# Substitutions in a minibinder against 6,7-dimethyl-8-ribityllumazine synthase

The target is 6,7-dimethyl-8-ribityllumazine synthase.

Target sequence: MLHIKTIEGQLDAKGLKFAIVATRFNDFIVDRLIGGACDYLQRHGCDRENLTIVRIPGAFEMPLVAKKLAHSGKYDGIIALGAVIRGATPHFDFVSNEASKGLAQACLESGVPLGFGLLTTDNIEQAIERAGSKAGNKGAEAAAAVLETVRVMEQL

Starting binder sequence: MTIEEAFEEALEKAKERGFTDEMIEILKKGLDRLLEILKEKGYEDAETEVPQVEQGQVHFKINGKVYVLHIDEDFDLKIYEIDPDLKPKVYPN

Backbone model:
Amino acid sequence: MLHIKTIEGQLDAKGLKFAIVATRFNDFIVDRLIGGACDYLQRHGCDRENLTIVRIPGAFEMPLVAKKLAHSGKYDGIIALGAVIRGATPHFDFVSNEASKGLAQACLESGVPLGFGLLTTDNIEQAIERAGSKAGNKGAEAAAAVLETVRVMEQL
Amino acid sequence: MTIEEAFEEALEKAKERGFTDEMIEILKKGLDRLLEILKEKGYEDAETEVPQVEQGQVHFKINGKVYVLHIDEDFDLKIYEIDPDLKPKVYPN
Repeated sequence: MLHIKTIEGQLDAKGLKFAIVATRFNDFIVDRLIGGACDYLQRHGCDRENLTIVRIPGAFEMPLVAKKLAHSGKYDGIIALGAVIRGATPHFDFVSNEASKGLAQACLESGVPLGFGLLTTDNIEQAIERAGSKAGNKGAEAAAAVLETVRVMEQL
Repeated sequence: MTIEEAFEEALEKAKERGFTDEMIEILKKGLDRLLEILKEKGYEDAETEVPQVEQGQVHFKINGKVYVLHIDEDFDLKIYEIDPDLKPKVYPN
């Protein structure tokens, strides 16, 4: 057995508050991501009253809103949920990269853990696959990552 | 709104959102095809919400289902029928 001091996050969401920033576009995907994130957190002890969902038009608006929520002092963790799907319009790479960069910046600046559930896919089928199965729901995965990170951060 | 009103709104929004003339012509053909699908299902008189247009996509919520017309990078259009309880259905061009 290796006896190195190891700090781990317990997956216990009791007493924690989370904000979910979720896009309205592609809501048939994003609503499933929201469901996955909320189900995961509640199954791990988060009271429904401690969850807040903020709906925004699309991924372009996400960094601004996430930054405001992260700096509000109201939440232990932020979960960003959305879907950007490549199409004939030329904006996919720009929107995807700027959203990801802005979310990372909000997380580092605020010190508030942020879960990345922004799907960036080549087609609708891929996005549905990542939002539709219990094993493959990216909203639940983002929530799990945030929860674990919050509990790690508390010990530092 | 009616389906006819929603189709007109979708075309207007698509022009505002940077769909090229070529994409608009492809969308018009897709809307004609969607209308055929809706008629086969008996949904032609259904009410719908204001359509969403973004990312080369147009979304309609009709009778509890979401219909998505997606124009990909190759200017191919697919129509998806998304039911919360079923696997998505894809209609060919």

All structures and binding outcomes described here are computational predictions, and none has been measured.

## 1. Variant Q55Y

Binder Gln55 lies in a loop, where it contacts target Phe25 and Val84 and hydrogen bonds to target Asn26 and the Ile85 backbone. With Q55Y, predicted affinity is essentially unchanged, and the starting design remains the running best. The tyrosine gives up these interactions and only grazes target Thr89, which suggests that the glutamine's contacts contribute little net stability.

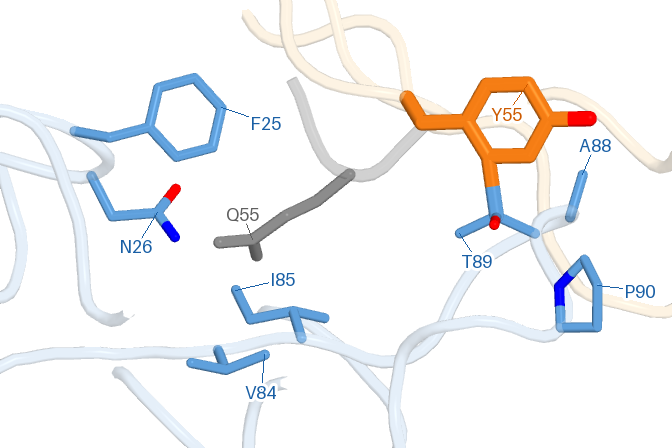
Binder substitution Q55Y, with the old side chain in gray, the new one in orange and target residues, including Phe25, Asn26, Val84, Ile85 and Thr89, in blue. In every panel, a dashed line is a polar contact in that particular model; the text goes by what most predictions agree on, which may be fewer bonds.

## 2. Variant Q55E

Q55E replaces the same glutamine, a hydrogen-bonding partner of target Asn26 and Ile85, with an acid of similar shape. The modelled interface neither improves nor deteriorates, and the substitution is not kept. Glu55 retains the contacts with target Phe25 and Val84 and the bond to the Ile85 backbone. The bond to Asn26 is lost and again appears dispensable.

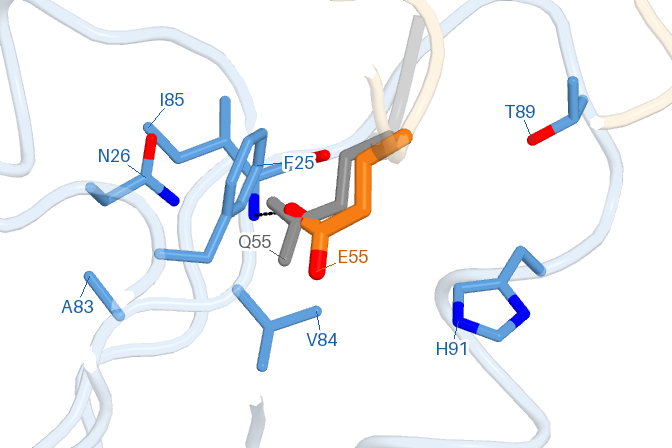
Binder substitution Q55E with target Phe25, Asn26, Val84 and Ile85.

## 3. Variant E54F

Binder Glu54, on the first strand, rests against target Phe25. E54F is predicted to destabilize the complex severely and is discarded. The variant cannot be placed reliably on the target, so no contacts are available to explain the result. Although two phenylalanines can stack favorably, a bulky nonpolar ring seems poorly suited to this position.

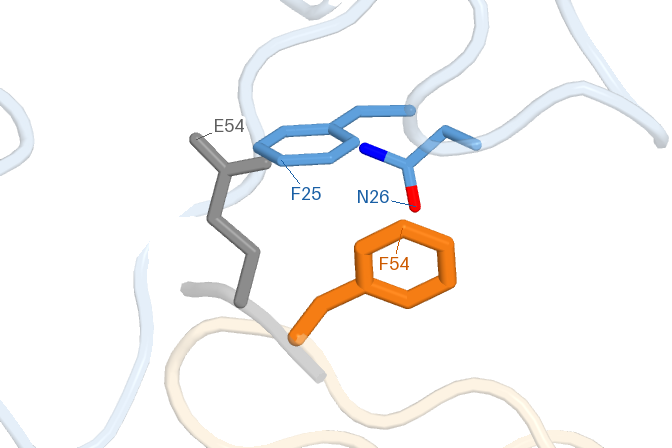
Binder substitution E54F with target Phe25 and Asn26.

## 4. Variant I82V

I82V removes one carbon from binder Ile82, a fourth-strand residue in contact with target Phe28. Expected affinity stays about level, so isoleucine remains. Valine still reaches Phe28, and the smaller branched hydrocarbon apparently covers the ring well enough.

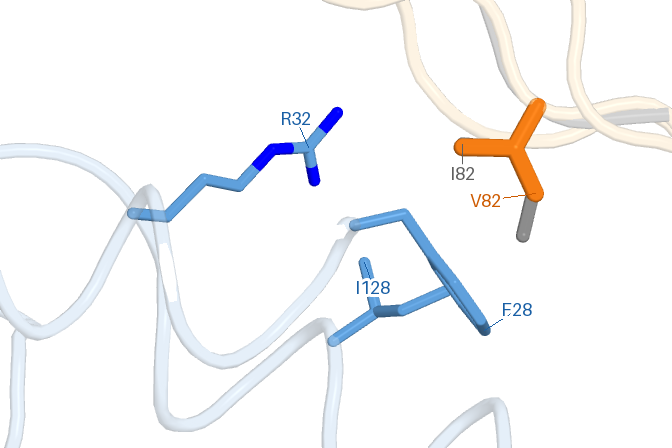
Binder substitution I82V with target Phe28, Arg32 and Ile128.

## 5. Variant P88V

On the fifth strand, binder Pro88 lies against target Ile128. P88V is predicted to stabilize the complex, and this variant becomes the running best. Val88 itself makes only marginal contact with Ile128, but nearby binder Leu86 now meets target Arg32 and Ile128. The benefit may therefore be indirect: removing the backbone restraint of the proline ring could let the strand settle with its leucine against the target.

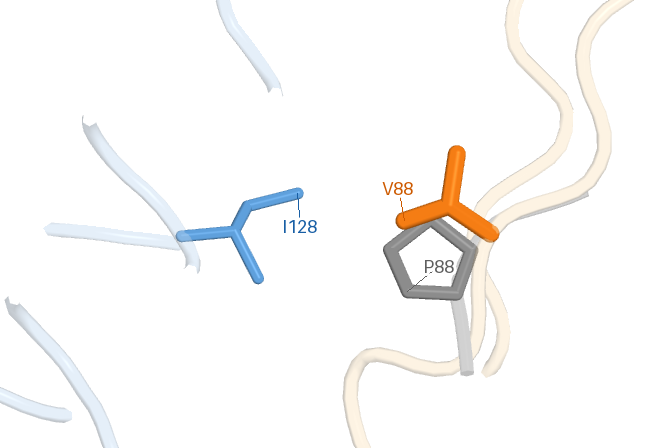
Binder substitution P88V with target Ile128.

## 6. Variant L86M

L86M exchanges binder Leu86, now lying against target Arg32 and Ile128, for a more flexible, unbranched side chain. The predicted stability of the complex hardly moves, and leucine is retained. Methionine keeps both partners, while binder Ile82 and Val88 gain contact with target Ile128. The added packing may be offset by the cost of ordering a flexible residue.

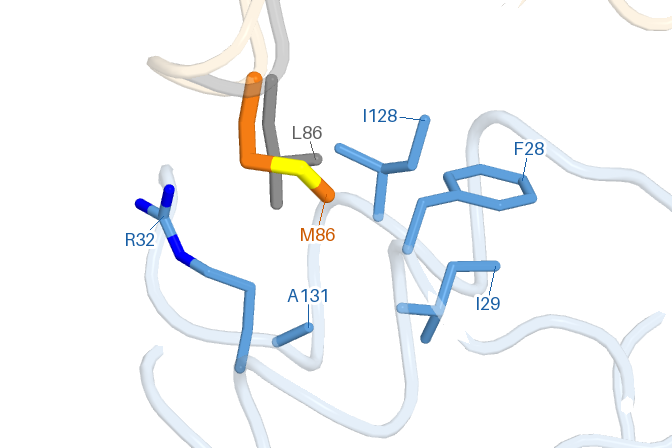
Binder substitution L86M with target Phe28, Arg32 and Ile128.

## 7. Variant Q52E

Binder Gln52 contacts target Phe25 from the first strand, and Q52E gives this position a negative charge. No appreciable change in affinity is expected, and the running best stands. Glu52 stays against Phe25 and forms a salt bridge with target Arg24, while binder Met23 gains contact with target Thr89. The new ion pair may do little more than repay the cost of drawing its charges away from water.

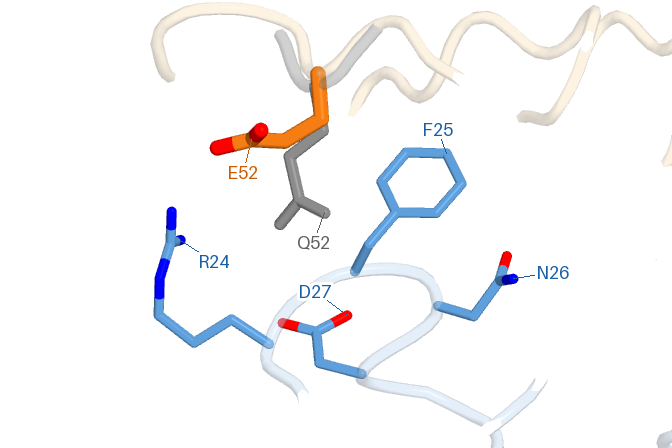
Binder substitution Q52E with target Arg24, Phe25, Asn26 and Asp27.

## 8. Variant G56A

G56A adds a methyl group to binder Gly56, a loop residue that only brushes target Thr89. The modelled interface improves, and the substitution is carried forward with P88V. Ala56 fits against target loop residues Gly87, Ala88 and Thr89, and binder Phe75 gains contact with Ala88. The methyl probably fills a small gap, and alanine may also steady the binder loop because it allows fewer backbone conformations than glycine.

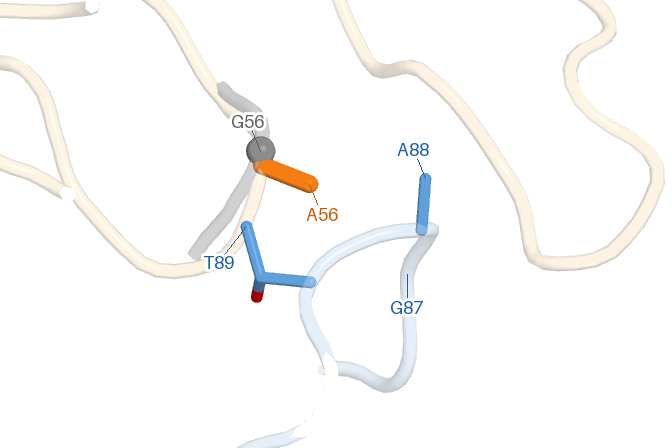
Binder substitution G56A with target Gly87, Ala88 and Thr89.

## 9. Variant E54V

E54V puts a small, branched hydrophobic residue in place of binder Glu54, beside target Phe25. It is expected to reduce affinity sharply and is dropped. Valine still touches Phe25, but binder Gln55 loses its contact with that ring and the hydrogen bonds it makes in the running best to target Asn26 and the Ala83 backbone. Q55Y sheds similar contacts without penalty, so these losses are an incomplete explanation. Taken with E54F, the result suggests that position 54 favors a polar side chain.

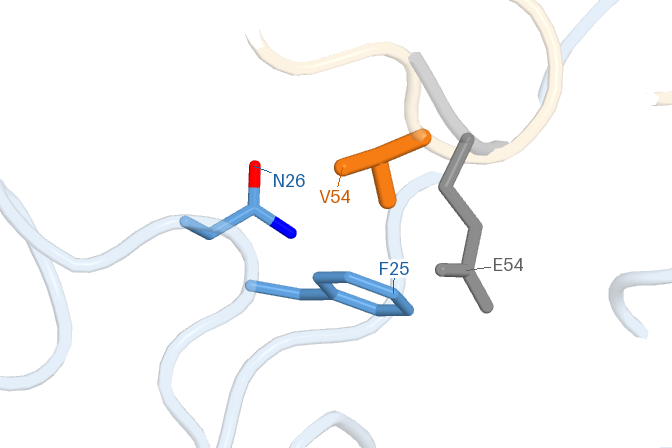
Binder substitution E54V with target Phe25 and Asn26.

## 10. Variant K78I

Binder Lys78, on the fourth strand, forms a salt bridge with target Glu125. K78I leaves the complex about as stable in prediction and is not adopted. Isoleucine makes no persistent contact with the target, implying that the salt bridge is worth little, as is common for ion pairs exposed to water.

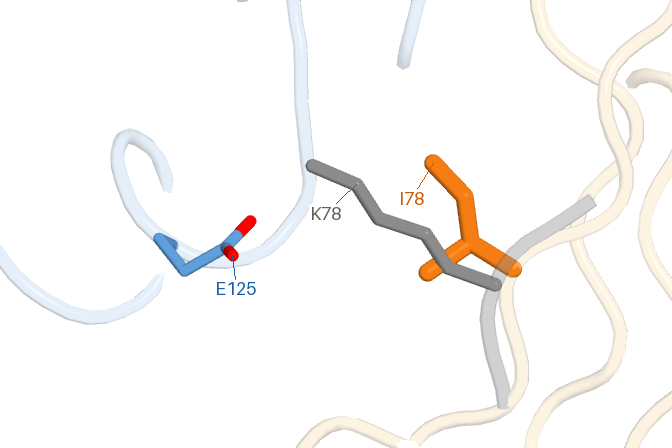
Binder substitution K78I with target Glu125.

## 11. Variant Q57F

Q57F introduces an aromatic ring at binder Gln57, which contacts target Phe25 from the second strand. The modelled interface deteriorates greatly, and glutamine stays. Phe57 touches target Phe25, Asn26 and Ile85. Elsewhere, binder Gln52 gains a hydrogen bond to the target Asn26 backbone, and binder Ile82 reaches target Ile128. Binder Gln55 trades its interactions with target Phe25, Asn26 and Ala83 for contact with target His91. These shifts do not clearly account for the penalty, though the ring may crowd polar groups around Asn26 without offering them a hydrogen bond.

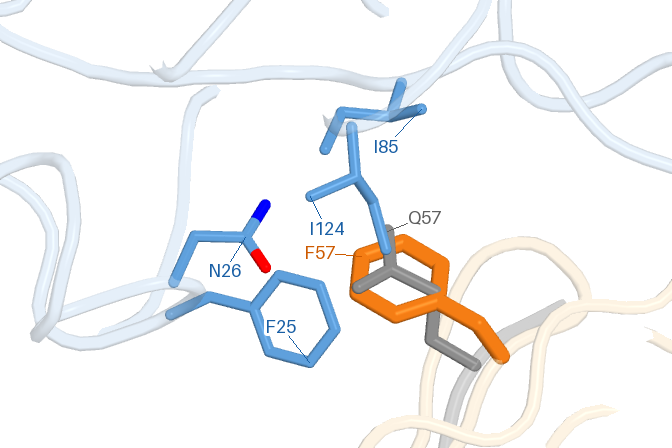
Binder substitution Q57F with target Phe25, Asn26, Ile85 and Ile124.

## 12. Variant L86M in the G56A background

L86M recurs in a binder that now carries Ala56, where Leu86 contacts target Phe28 as well as Arg32 and Ile128. Predicted affinity is again little affected, and the running best is unchanged. Methionine holds Arg32 and Ile128 but loses Phe28. Either hydrophobic side chain seems adequate for this patch.

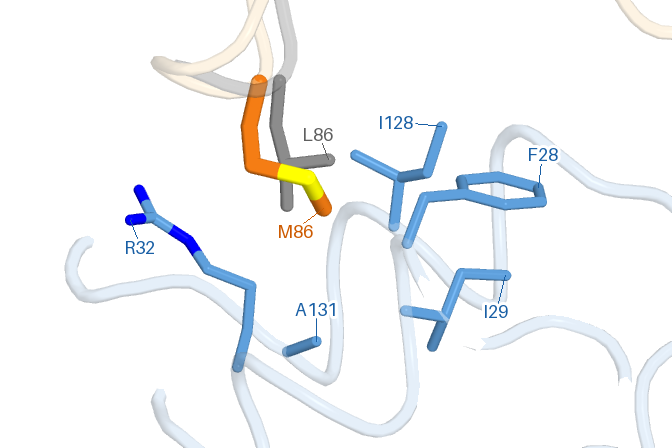
Binder substitution L86M with target Phe28, Ile29, Arg32, Ile128 and Ala131.

## 13. Variant F75M

Binder Phe75, on the fourth strand, sits against target Ala88. F75M is predicted to have little effect on the complex and is not carried forward. Methionine scarcely reaches Ala88, so close packing from this position appears optional.

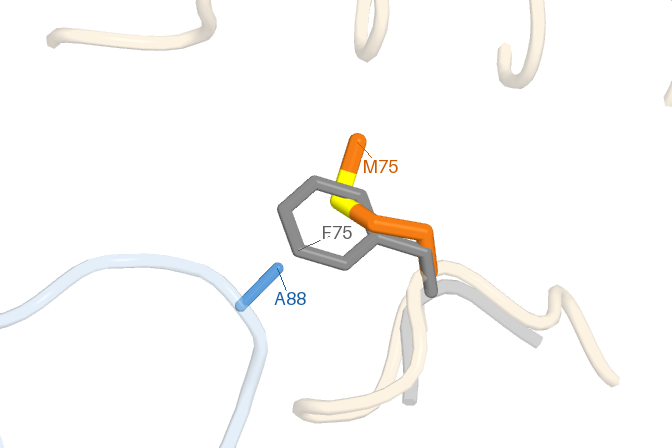
Binder substitution F75M with target Ala88.

## 14. Variant E54N

E54N shortens binder Glu54, the neighbor of target Phe25, and removes its charge. The modelled interface holds steady, and glutamate remains in the running best. Asn54 keeps the Phe25 contact. Because a neutral amide is tolerated where phenylalanine and valine are not, polarity probably matters more here than negative charge, although side-chain shape may also contribute.

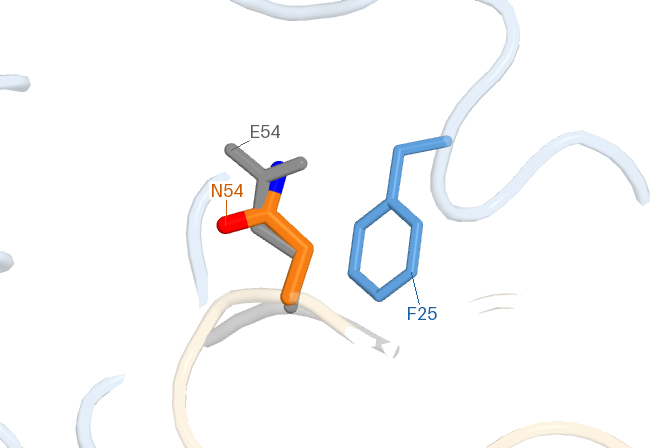
Binder substitution E54N with target Phe25.

## 15. Variant I82S

I82S places a small hydroxyl-bearing side chain where binder Ile82 meets target Phe28. The substitution is expected to reduce affinity and is set aside. Serine still contacts Phe28 but offers much less nonpolar surface. Since valine is tolerated, the likely cause is poorer hydrophobic cover of the ring, perhaps combined with partial burial of the hydroxyl.

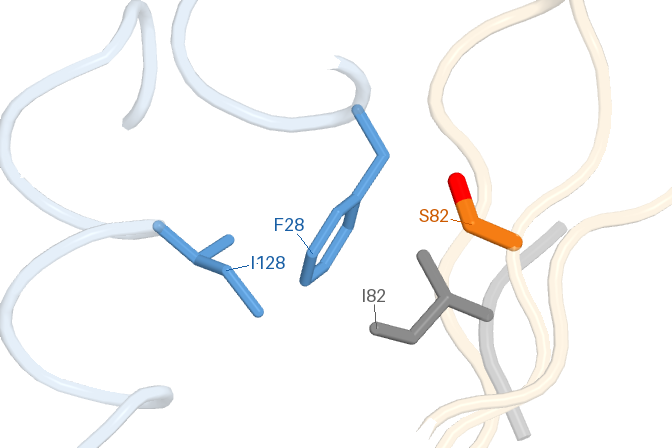
Binder substitution I82S with target Phe28 and Ile128.

## 16. Variant H59N

From the second strand, binder His59 touches target Phe25, Asn26 and Phe28 and hydrogen bonds to Asn26. H59N is expected to enhance affinity and joins the running best. Asn59 keeps only the hydrogen bond. However, binder Gln57 now also bonds to target Asn26, and binder Gln52 bonds to the backbone of target Arg24 and Asn26. Binder Gln55 loses its interactions with target Phe25, Asn26 and Ala83. The smaller amide plausibly makes room for a better-fitting polar network that outweighs the lost packing.

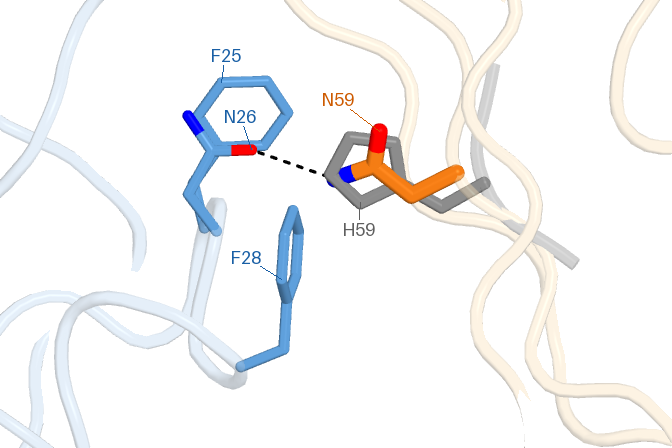
Binder substitution H59N with target Phe25, Asn26 and Phe28.

## The final design and the target's preferences

The best design overall combines P88V, G56A and H59N. Its modelled interface is greatly improved over that of the starting design and is predicted with confidence.

Final binder sequence: MTIEEAFEEALEKAKERGFTDEMIEILKKGLDRLLEILKEKGYEDAETEVPQVEQAQVNFKINGKVYVLHIDEDFDLKIYEIDPDLKVKVYPN

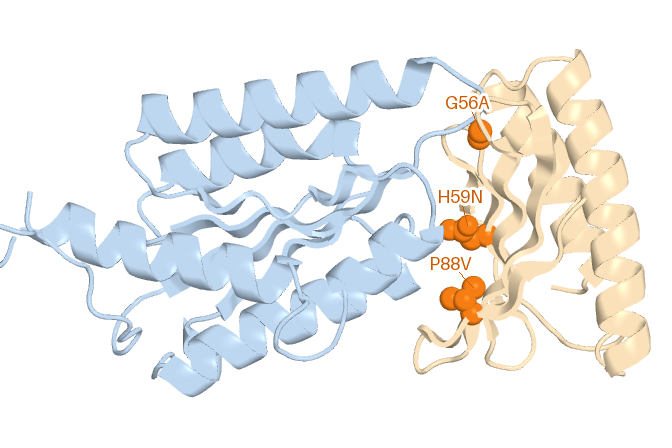
The final complex, with the target in pale blue, the binder in pale orange and the side chains changed by P88V, G56A and H59N as orange spheres.

Around target Arg24, Phe25 and Asn26, the predictions favor polar binder side chains. Gln52, Gln57 and Asn59 supply hydrogen bonds, and position 54 accepts glutamate or asparagine. Although target Phe25 might seem to invite hydrophobic partners, phenylalanine or valine at binder position 54 and phenylalanine at 57 carry the largest predicted penalties.

Along the target loop from Arg86 to Thr89, the predictions favor alanine over glycine at binder position 56. In the model, this loop is also held by hydrogen bonds from binder His70 and Ile71 to its backbone and by a salt bridge from binder Glu73 to target Arg86, although no variant tests these residues.

At the helical patch formed by target Phe28, Arg32, Ile124 and Ile128, the predictions favor hydrophobic cover: isoleucine or valine at binder position 82 and leucine or methionine at 86, alongside the untested Val66, Val68 and Tyr80. Valine is preferred to proline at 88, possibly because it lets residue 86 engage, and serine at 82 is best avoided. Binder positions 55, 75 and 78 tolerate the substitutions tried, and neither adding a salt bridge to target Arg24 nor removing the one to target Glu125 has much predicted effect. Overall, the predictions favor amides around target Asn26, a methyl group against the target loop at Ala88 and nonpolar side chains over target Phe28 and Ile128.